The target is a DUF35 domain-containing protein from Actinomycetota.

Target sequence: MDPVRTLDTGIASGVVTVLIDEPGGGSSTIQTPAADFEAAERGVAIGRRFIPWHRIRRYRWDLPPKEFADERRVSAQVRLVLDGENGTAEEHLVSADGFETAAFAVTMLLEDVADIAGGTVTVRRVGIPWHHVREYERIPADAQTDGEAPPERPDA

Starting binder sequence: SVERLYHRLLRFLREEFPEDRPELYLVPAAETGRTYFAVLLRGETLWVPATAEAVERIMAGLRAYKARRQ

Here is the predicted structure of the unmutated complex.
Amino acid sequence: MDPVRTLDTGIASGVVTVLIDEPGGGSSTIQTPAADFEAAERGVAIGRRFIPWHRIRRYRWDLPPKEFADERRVSAQVRLVLDGENGTAEEHLVSADGFETAAFAVTMLLEDVADIAGGTVTVRRVGIPWHHVREYERIPADAQTDGEAPPERPDA
Amino acid sequence: SVERLYHRLLRFLREEFPEDRPELYLVPAAETGRTYFAVLLRGETLWVPATAEAVERIMAGLRAYKARRQ
Repeated sequence: MDPVRTLDTGIASGVVTVLIDEPGGGSSTIQTPAADFEAAERGVAIGRRFIPWHRIRRYRWDLPPKEFADERRVSAQVRLVLDGENGTAEEHLVSADGFETAAFAVTMLLEDVADIAGGTVTVRRVGIPWHHVREYERIPADAQTDGEAPPERPDA
Repeated sequence: SVERLYHRLLRFLREEFPEDRPELYLVPAAETGRTYFAVLLRGETLWVPATAEAVERIMAGLRAYKARRQ
């Protein structure tokens, strides 16, 4: 009987999935507990393995669910343009609140539903190495004309 | 018990998805407020409450997913 394996809790909690570019245009993945993952200057460390940034398309950090009354709010956004796997541009609109630029990557938060088996909602932190980022543009909240911020009308 | 559910789910994953090398972890309640399993399968992380009902539901869903994949 195999022992029960437990994820560490605390600052290194969750599961990291690393998407690796393969020669010839395909990709492969590695999944690892977050405690065994480190994004470093020249690449990522996964336990004893080291994978240079030029081989990495992105990494995704899946945090355990927390029970939230999740109300989406209007916020400034970022238009992010990435290289697709076949050389096409992929545009994404992400919240500026979760968007950060680091020395070797941009990071952002995505709300995503990964539904393989009945609807699991997760919040993910994604890191994308700069060589896969074509450009980004910060979009102030007042330029977005979504109109929903005004319900903070004078009663607040 | 949570331990029996863990082994039941792990056996299911290994029997149904042997080539995918699935992994299973227990996620303690201290971090999340309730106990979960983390199912690592084909580059996805599936968060499953550590209850008999949730384990049954995820196993049924994974069977359906496998059938749709061809």

All structures and effects described here come from computational predictions assessed at the binding interface, not from measurements.

## Variant 1: Leu41Ile

Leu41, in the binder's second strand, only grazes the target's Gln31. With isoleucine in its place, the binder is less likely to bind, by the model. Ile41 makes no consistent contact with the target. So little is lost that the contacts hardly explain the result, and the starting design remains the current lead.

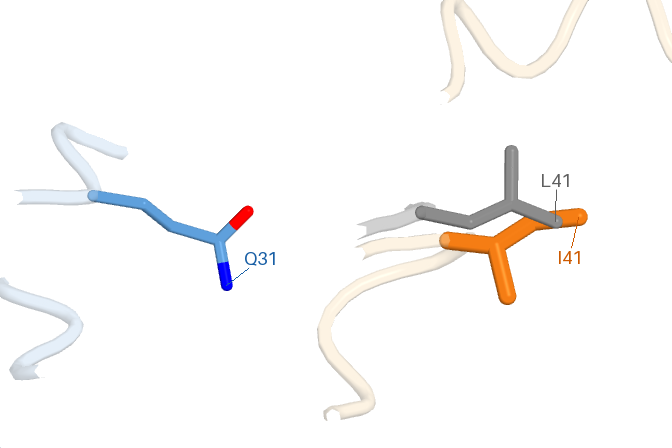
Leu41Ile beside the target's Gln31, with the old side chain in gray, the new one in orange and target residues in blue. These views use one predicted model apiece and draw its polar contacts as dashes; the text goes by what most predictions agree on, which may be fewer bonds.

## Variant 2: Thr45Ile

In the binder's third strand, Thr45 packs against the target's Val15 and Asp62 and hydrogen-bonds to that aspartate. The mutation is predicted to destabilize the complex severely, and no reliable binding arrangement emerges. Isoleucine keeps threonine's branched shape but replaces its hydroxyl with a larger hydrocarbon group, which probably leaves Asp62 facing a surface that cannot hydrogen-bond to it.

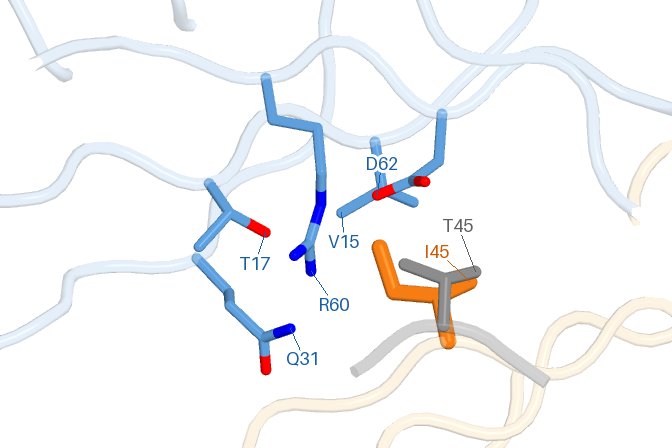
Thr45Ile with target residues Val15, Thr17, Gln31, Arg60 and Asp62.

## Variant 3: Pro28Arg

Pro28 lies in the loop after the binder's first strand and rests on the target's Thr6 and Thr9. By the model, the arginine variant is far less likely to bind, and its position on the target is uncertain. Proline offers a compact contact surface while restraining the backbone, and a long, flexible, charged side chain may lose both advantages.

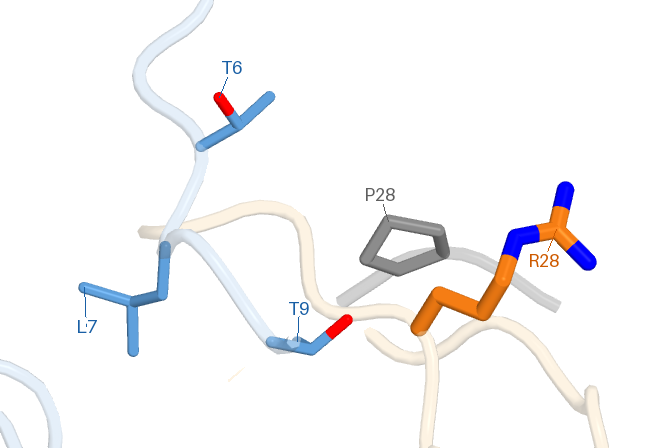
Pro28Arg with target residues Thr6, Leu7 and Thr9.

## Variant 4: Leu40Ile

From the second strand, the binder's Leu40 reaches the target's Val15 and Gln31. Changing it to its isomer is predicted to destabilize the complex greatly, leaving no dependable pose. The two side chains are equal in size and similarly hydrophobic, so shape is the likely issue: isoleucine branches next to the backbone and may not fill the space that leucine's forked tip occupies.

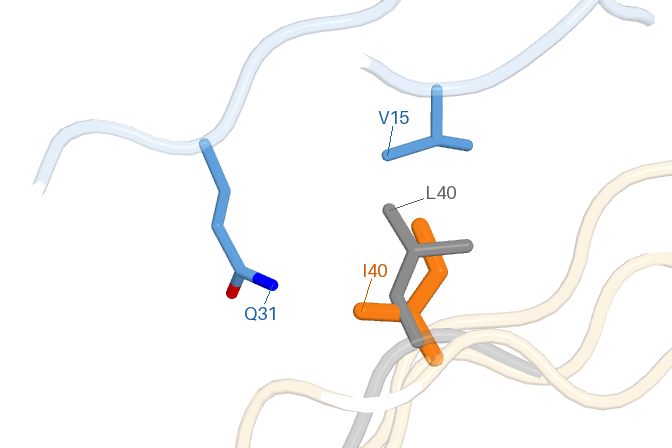
Leu40Ile with target residues Val15 and Gln31.

## Variant 5: Trp47Ile

The binder's Trp47, in the third strand, lies against the target's Leu7 and the stretch from Asp62 to Pro65. Isoleucine here makes binding much less likely, by the model, which cannot dock the variant convincingly. A short, branched side chain presumably cannot cover the surface spanned by a broad aromatic ring.

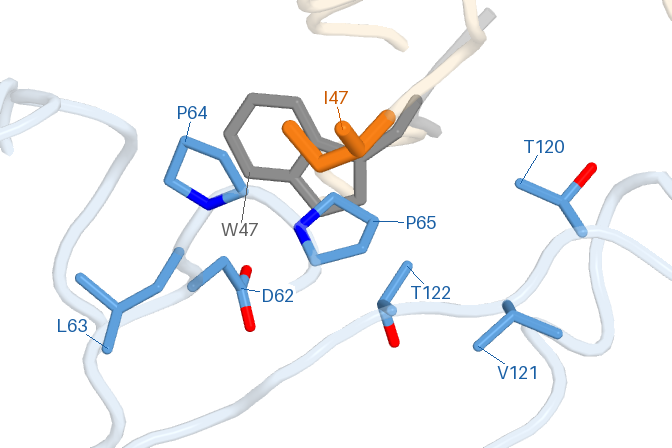
Trp47Ile with target residues including Asp62, Leu63, Pro64, Pro65 and Thr120.

## Variant 6: Tyr36Lys

Tyr36, in the binder's second strand, packs against the target's Pro65. Substituting lysine is predicted to be strongly destabilizing, and the complex has no trustworthy pose. Aromatic faces pair well with proline rings, whereas lysine offers a narrow, mobile chain with a charged tip. Loss of that ring contact is a plausible cause.

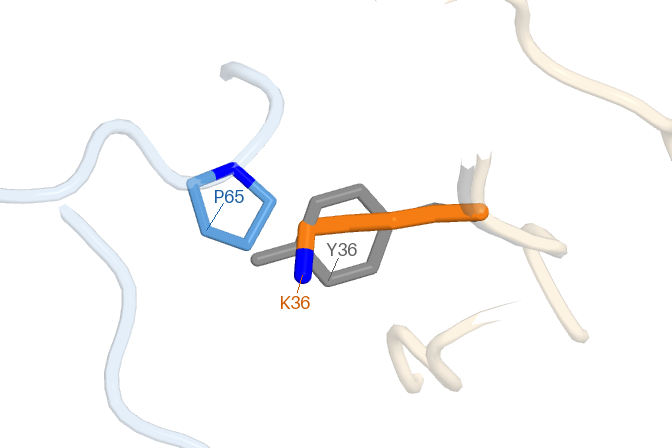
Tyr36Lys, superimposed on the earlier design's pose, with the target's Pro65.

## Variant 7: Tyr25Asn

In the binder's first strand, Tyr25 hydrogen-bonds to the target's Arg5 and packs against Arg5, Leu7 and Pro33. The asparagine variant is less likely to bind, by the model, and cannot be placed with confidence. Although asparagine can form hydrogen bonds, it is probably too short to reproduce either tyrosine's polar contact or its packing. The starting design is still the current lead.

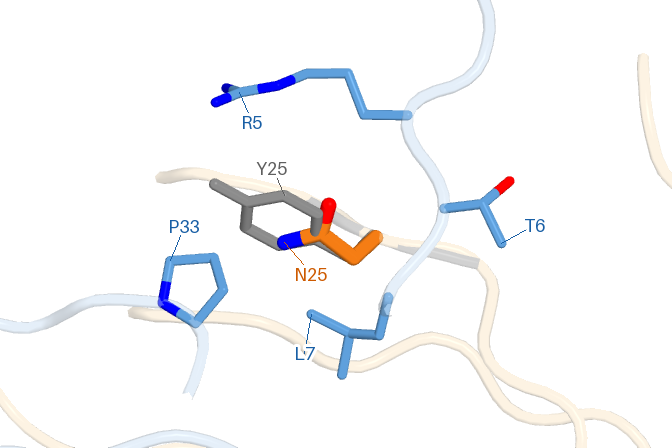
Tyr25Asn, superimposed on the earlier design's pose, with target residues Arg5, Thr6, Leu7 and Pro33.

## Variant 8: Gly43Ala

Gly43 sits in the loop between the binder's second and third strands, where its backbone hydrogen-bonds to the target's Gln31 and Arg60. Adding a methyl group is predicted to stabilize the complex, and this variant becomes the current lead. Ala43 keeps the bond to Arg60 but not the one to Gln31, while the binder's Trp47 gains a hydrogen bond to the backbone of the target's Leu63. Alanine may restrict the loop in a way that seats the adjoining strand better.

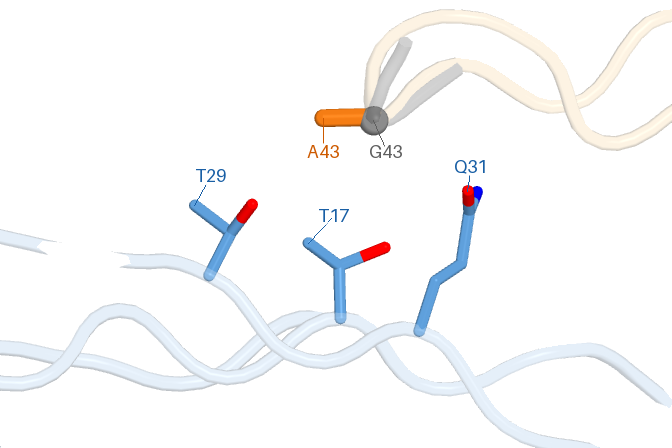
Gly43Ala with target residues Thr17, Thr29 and Gln31.

## Variant 9: Leu26Ser

The binder's Leu26, in the first strand, packs against the target's Val4 and pairs its backbone with those of Arg5 and Leu7. With serine, the model finds binding far less likely than for the current lead. The backbone bonds survive, but the Val4 contact disappears, and the binder's Trp47 loses touch with the target's Leu7. A new hydrogen bond from the binder's His7 to the backbone of the target's Asp2 does not compensate. Strand pairing here seems to need hydrophobic support.

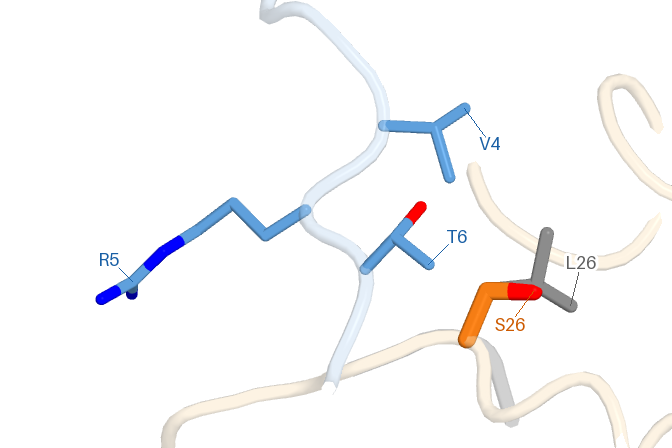
Leu26Ser with target residues Val4, Arg5 and Thr6.

## Variant 10: Leu40Ile

This mutation is now made on the current lead, which carries Ala43, again replacing the leucine that meets the target's Val15 and Gln31. A large destabilization is predicted, with no credible pose. The same result in both backgrounds supports the inference that this site is sensitive to where the side chain branches.

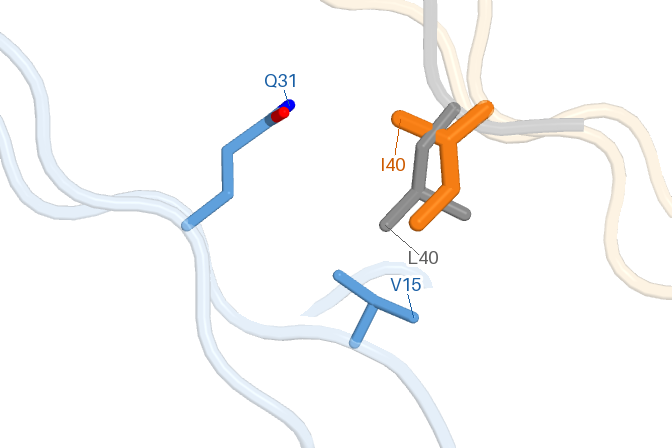
Leu40Ile with the target's Val15 and Gln31.

## Variant 11: Tyr25Phe

Phenylalanine removes only the hydroxyl from the binder's Tyr25, which hydrogen-bonds to the target's Arg5 and packs against Arg5, Leu7 and Pro33. The change is predicted to destabilize the complex. Phe25 keeps all that packing but loses the hydrogen bond. Gains elsewhere, including a salt bridge from the binder's Glu44 to the target's Arg60, do not offset the loss, which suggests that the hydroxyl contributes in its own right.

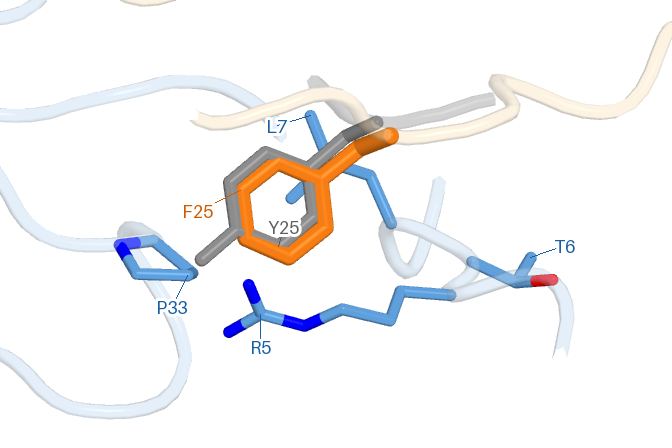
Tyr25Phe with target residues Arg5, Thr6, Leu7 and Pro33.

## Variant 12: Glu44Arg

In the current lead, Glu44 of the binder's third strand forms a salt bridge with the target's Arg124, and its backbone hydrogen-bonds to Gln31. Reversing the charge leaves the modelled likelihood of binding about the same, and the mutation is not kept. Arg44 retains the backbone bond and loses the salt bridge, with small shifts in packing elsewhere. The ion pair may contribute little, as often happens when water competes for the charges.

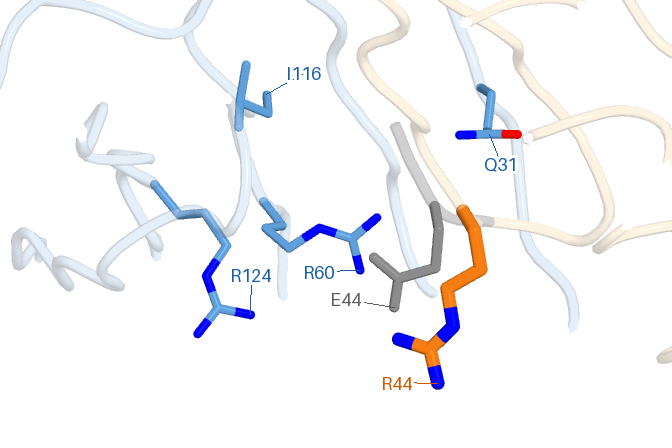
Glu44Arg with target residues Gln31, Arg60, Ile116 and Arg124.

## Variant 13: Pro28Gln

Glutamine now replaces the binder's Pro28, the loop residue resting on the target's Thr6 and Thr9. This variant is much less likely to bind, by the model, and its pose is unresolved. Since neutral glutamine fares as poorly as arginine, charge alone is an unlikely explanation. Both results point toward proline's compact ring or its hold on the backbone.

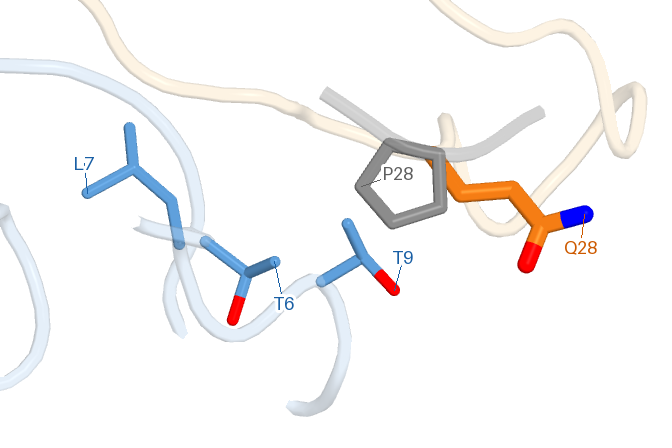
Pro28Gln with target residues Thr6, Leu7 and Thr9.

## Variant 14: Tyr25His

Histidine puts a smaller, polar ring in place of the binder's Tyr25, the partner of the target's Arg5, Leu7 and Pro33. The prediction is a less stable complex. His25 gives up those contacts and touches the target's Ile11 instead. Other packing against the target's Met1, Thr6 and Leu7 is lost, although some contacts form farther along the interface. Taken together, the substitutions here suggest that the site favors both a full-sized ring and a hydroxyl at its tip.

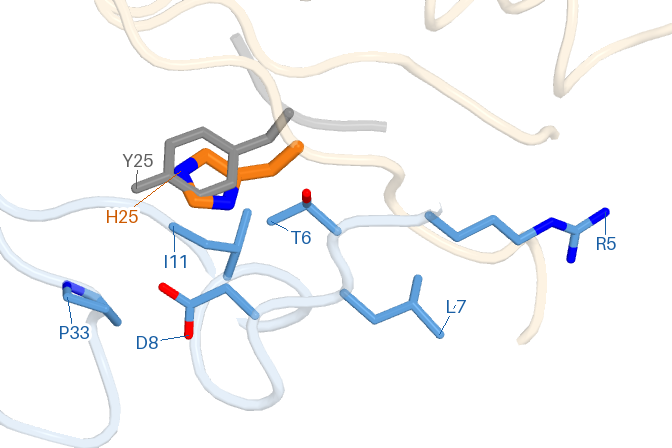
Tyr25His with target residues including Arg5, Leu7, Ile11 and Pro33.

## Variant 15: Thr32Trp

Thr32, in the loop before the binder's second strand, has no persistent target contact in the current lead. Tryptophan is predicted neither to stabilize nor to destabilize the complex appreciably, so threonine stays. Yet Trp32 packs against the target's Ser13, Leu63, Pro64 and Lys66. The cost of fixing a bulky side chain on a loop may cancel the benefit, and added contact does not by itself improve the prediction.

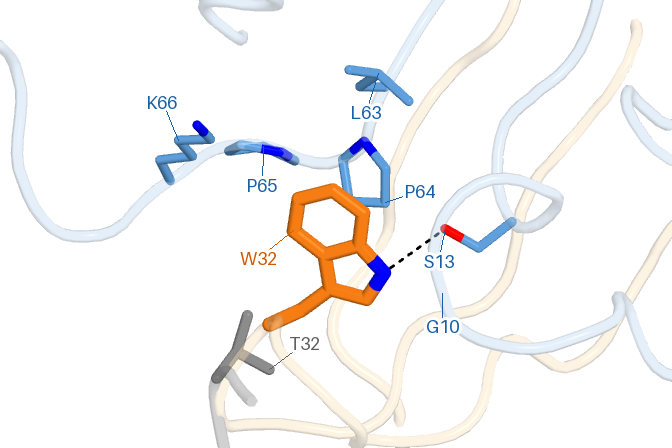
Thr32Trp with target residues including Ser13, Leu63, Pro64 and Lys66.

## Variant 16: Trp47Tyr

In the current lead, the binder's Trp47 packs against the target's Leu7, Asp62 through Pro65, and Thr120, and hydrogen-bonds to the backbone of Leu63. The tyrosine variant is more likely to bind, by the model, and takes over as the current lead, carrying Gly43Ala + Trp47Tyr.

Tyr47 gives up Leu7 but still covers Asp62 through Pro65, adds Thr122, and hydrogen-bonds to the backbone of Asp62 instead of Leu63. Its own backbone now hydrogen-bonds with Thr120. Nearby, the binder's Leu41 meets the target's Ile116, and Ala43 touches Thr29 and regains the bond to Gln31. The narrower ring probably preserves the aromatic coverage that isoleucine lacks while letting the strand settle closer to the target.

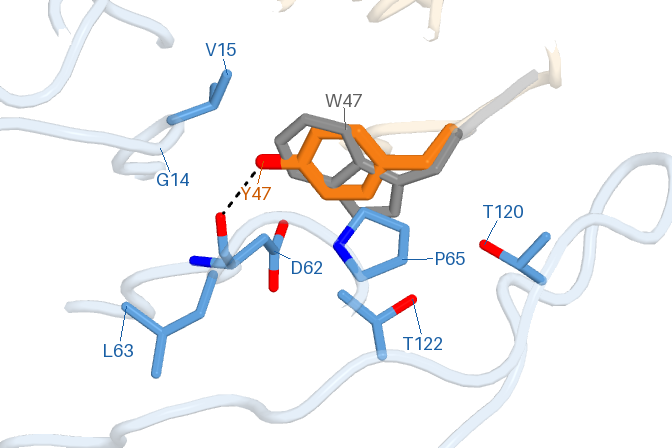
Trp47Tyr with target residues including Asp62, Leu63, Pro65, Thr120 and Thr122.

## Variant 17: Val27Glu

The binder's Val27, in the first strand, nestles against the target's Leu7 and Pro64. Glutamate is predicted to destabilize the complex sharply, and no convincing pose is found. Placing a carboxylate between these nonpolar residues would strip away its water without supplying a charged partner, a likely reason for the decline.

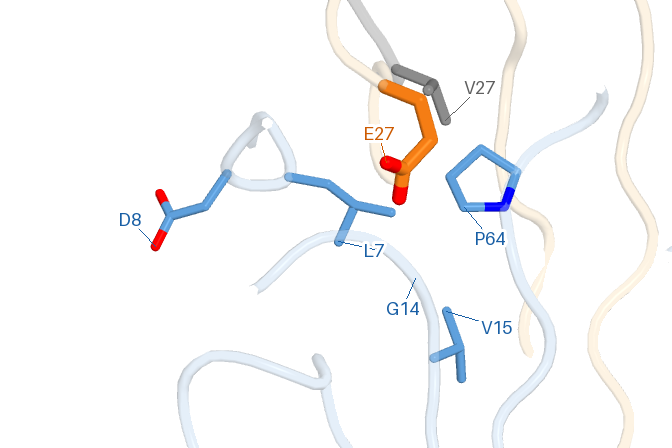
Val27Glu, superimposed on the earlier design's pose, with target residues including Leu7, Val15 and Pro64.

## Variant 18: Ala43Gly

This mutation restores the starting residue while keeping Tyr47. The binder's Ala43 currently touches the target's Thr29 and hydrogen-bonds through its backbone to Gln31 and Arg60. The reversion makes binding less likely, by the model, so alanine is retained. Gly43 keeps both bonds but loses the Thr29 contact. Alanine is thus favored with either aromatic residue at position 47, perhaps through a stiffer loop helped here by the methyl group's packing.

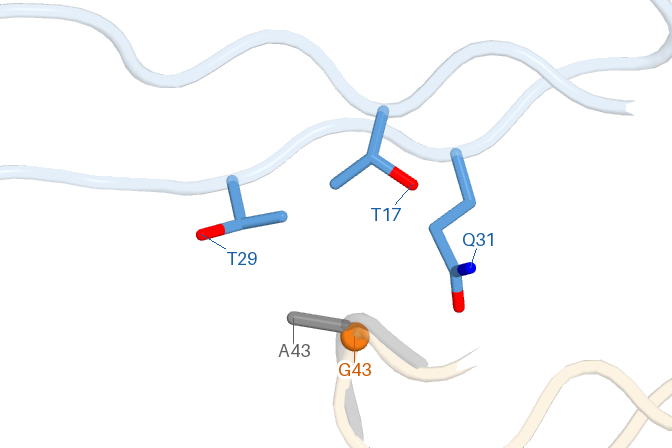
Ala43Gly with target residues Thr17, Thr29 and Gln31.

## Variant 19: Gly61Thr

Gly61, in the binder's second helix, only brushes the target's Ile116 and Ala117. With threonine, the predicted complex is far less stable. Thr61 packs against Ala117, but the binder's Thr32, Leu41 and Ala43 lose their packing with the target's Pro64, Ile116 and Thr29, respectively. The added bulk may act as a wedge that shifts the binder, and threonine is also a poor helix former.

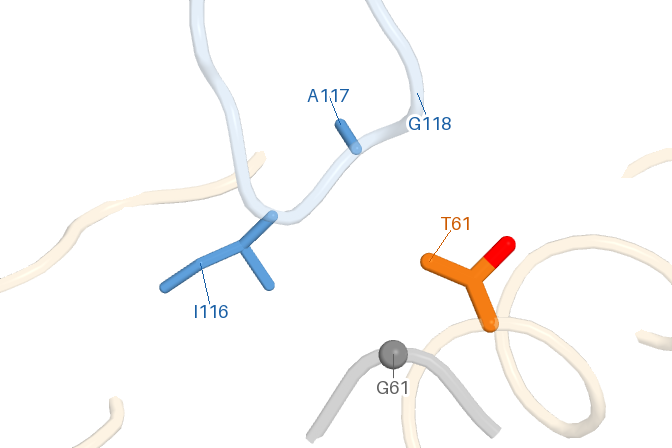
Gly61Thr with target residues Ile116, Ala117 and Gly118.

## What this target wants from a binder

The best design overall carries Gly43Ala + Trp47Tyr. It is far more likely to bind than the starting design, by the model, and its interface is predicted with confidence.

Final binder sequence: SVERLYHRLLRFLREEFPEDRPELYLVPAAETGRTYFAVLLRAETLYVPATAEAVERIMAGLRAYKARRQ

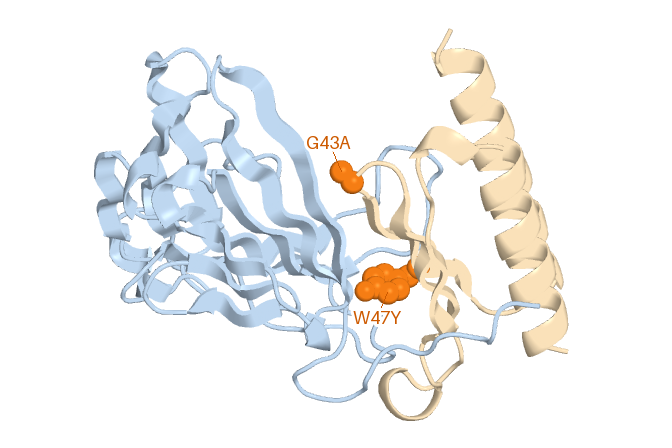
The final complex, with the target in pale blue, the binder in pale orange and the side chains changed by Gly43Ala + Trp47Tyr as orange spheres.

Along the target's N-terminal segment, the predictions favor backbone pairing supported by close side-chain packing. The binder's Tyr25 supplies a ring and a hydroxyl for the target's Arg5. Binder positions 26 and 27 suit hydrophobic residues, leucine against the target's Val4 and valine against its Leu7 and Pro64, and position 28 suits proline against Thr6 and Thr9.

Across the target's strands and neighboring loops, the predictions favor leucine at binder position 40, alanine at 43 and threonine at 45, whose hydroxyl meets the target's Asp62. Aromatic rings at binder positions 36 and 47 cover the target's Pro65, with tyrosine preferred to tryptophan at 47. Glycine at binder position 61 leaves room for the target's Ile116 and Ala117.

The changes to avoid, by these predictions, are isoleucine at binder positions 40, 41, 45 and 47, polar or charged replacements at 26, 27, 28 and 36, loss of tyrosine at 25, and threonine's bulk at 61. Positions 32 and 44 tolerate the large changes tried there, but gain nothing from them.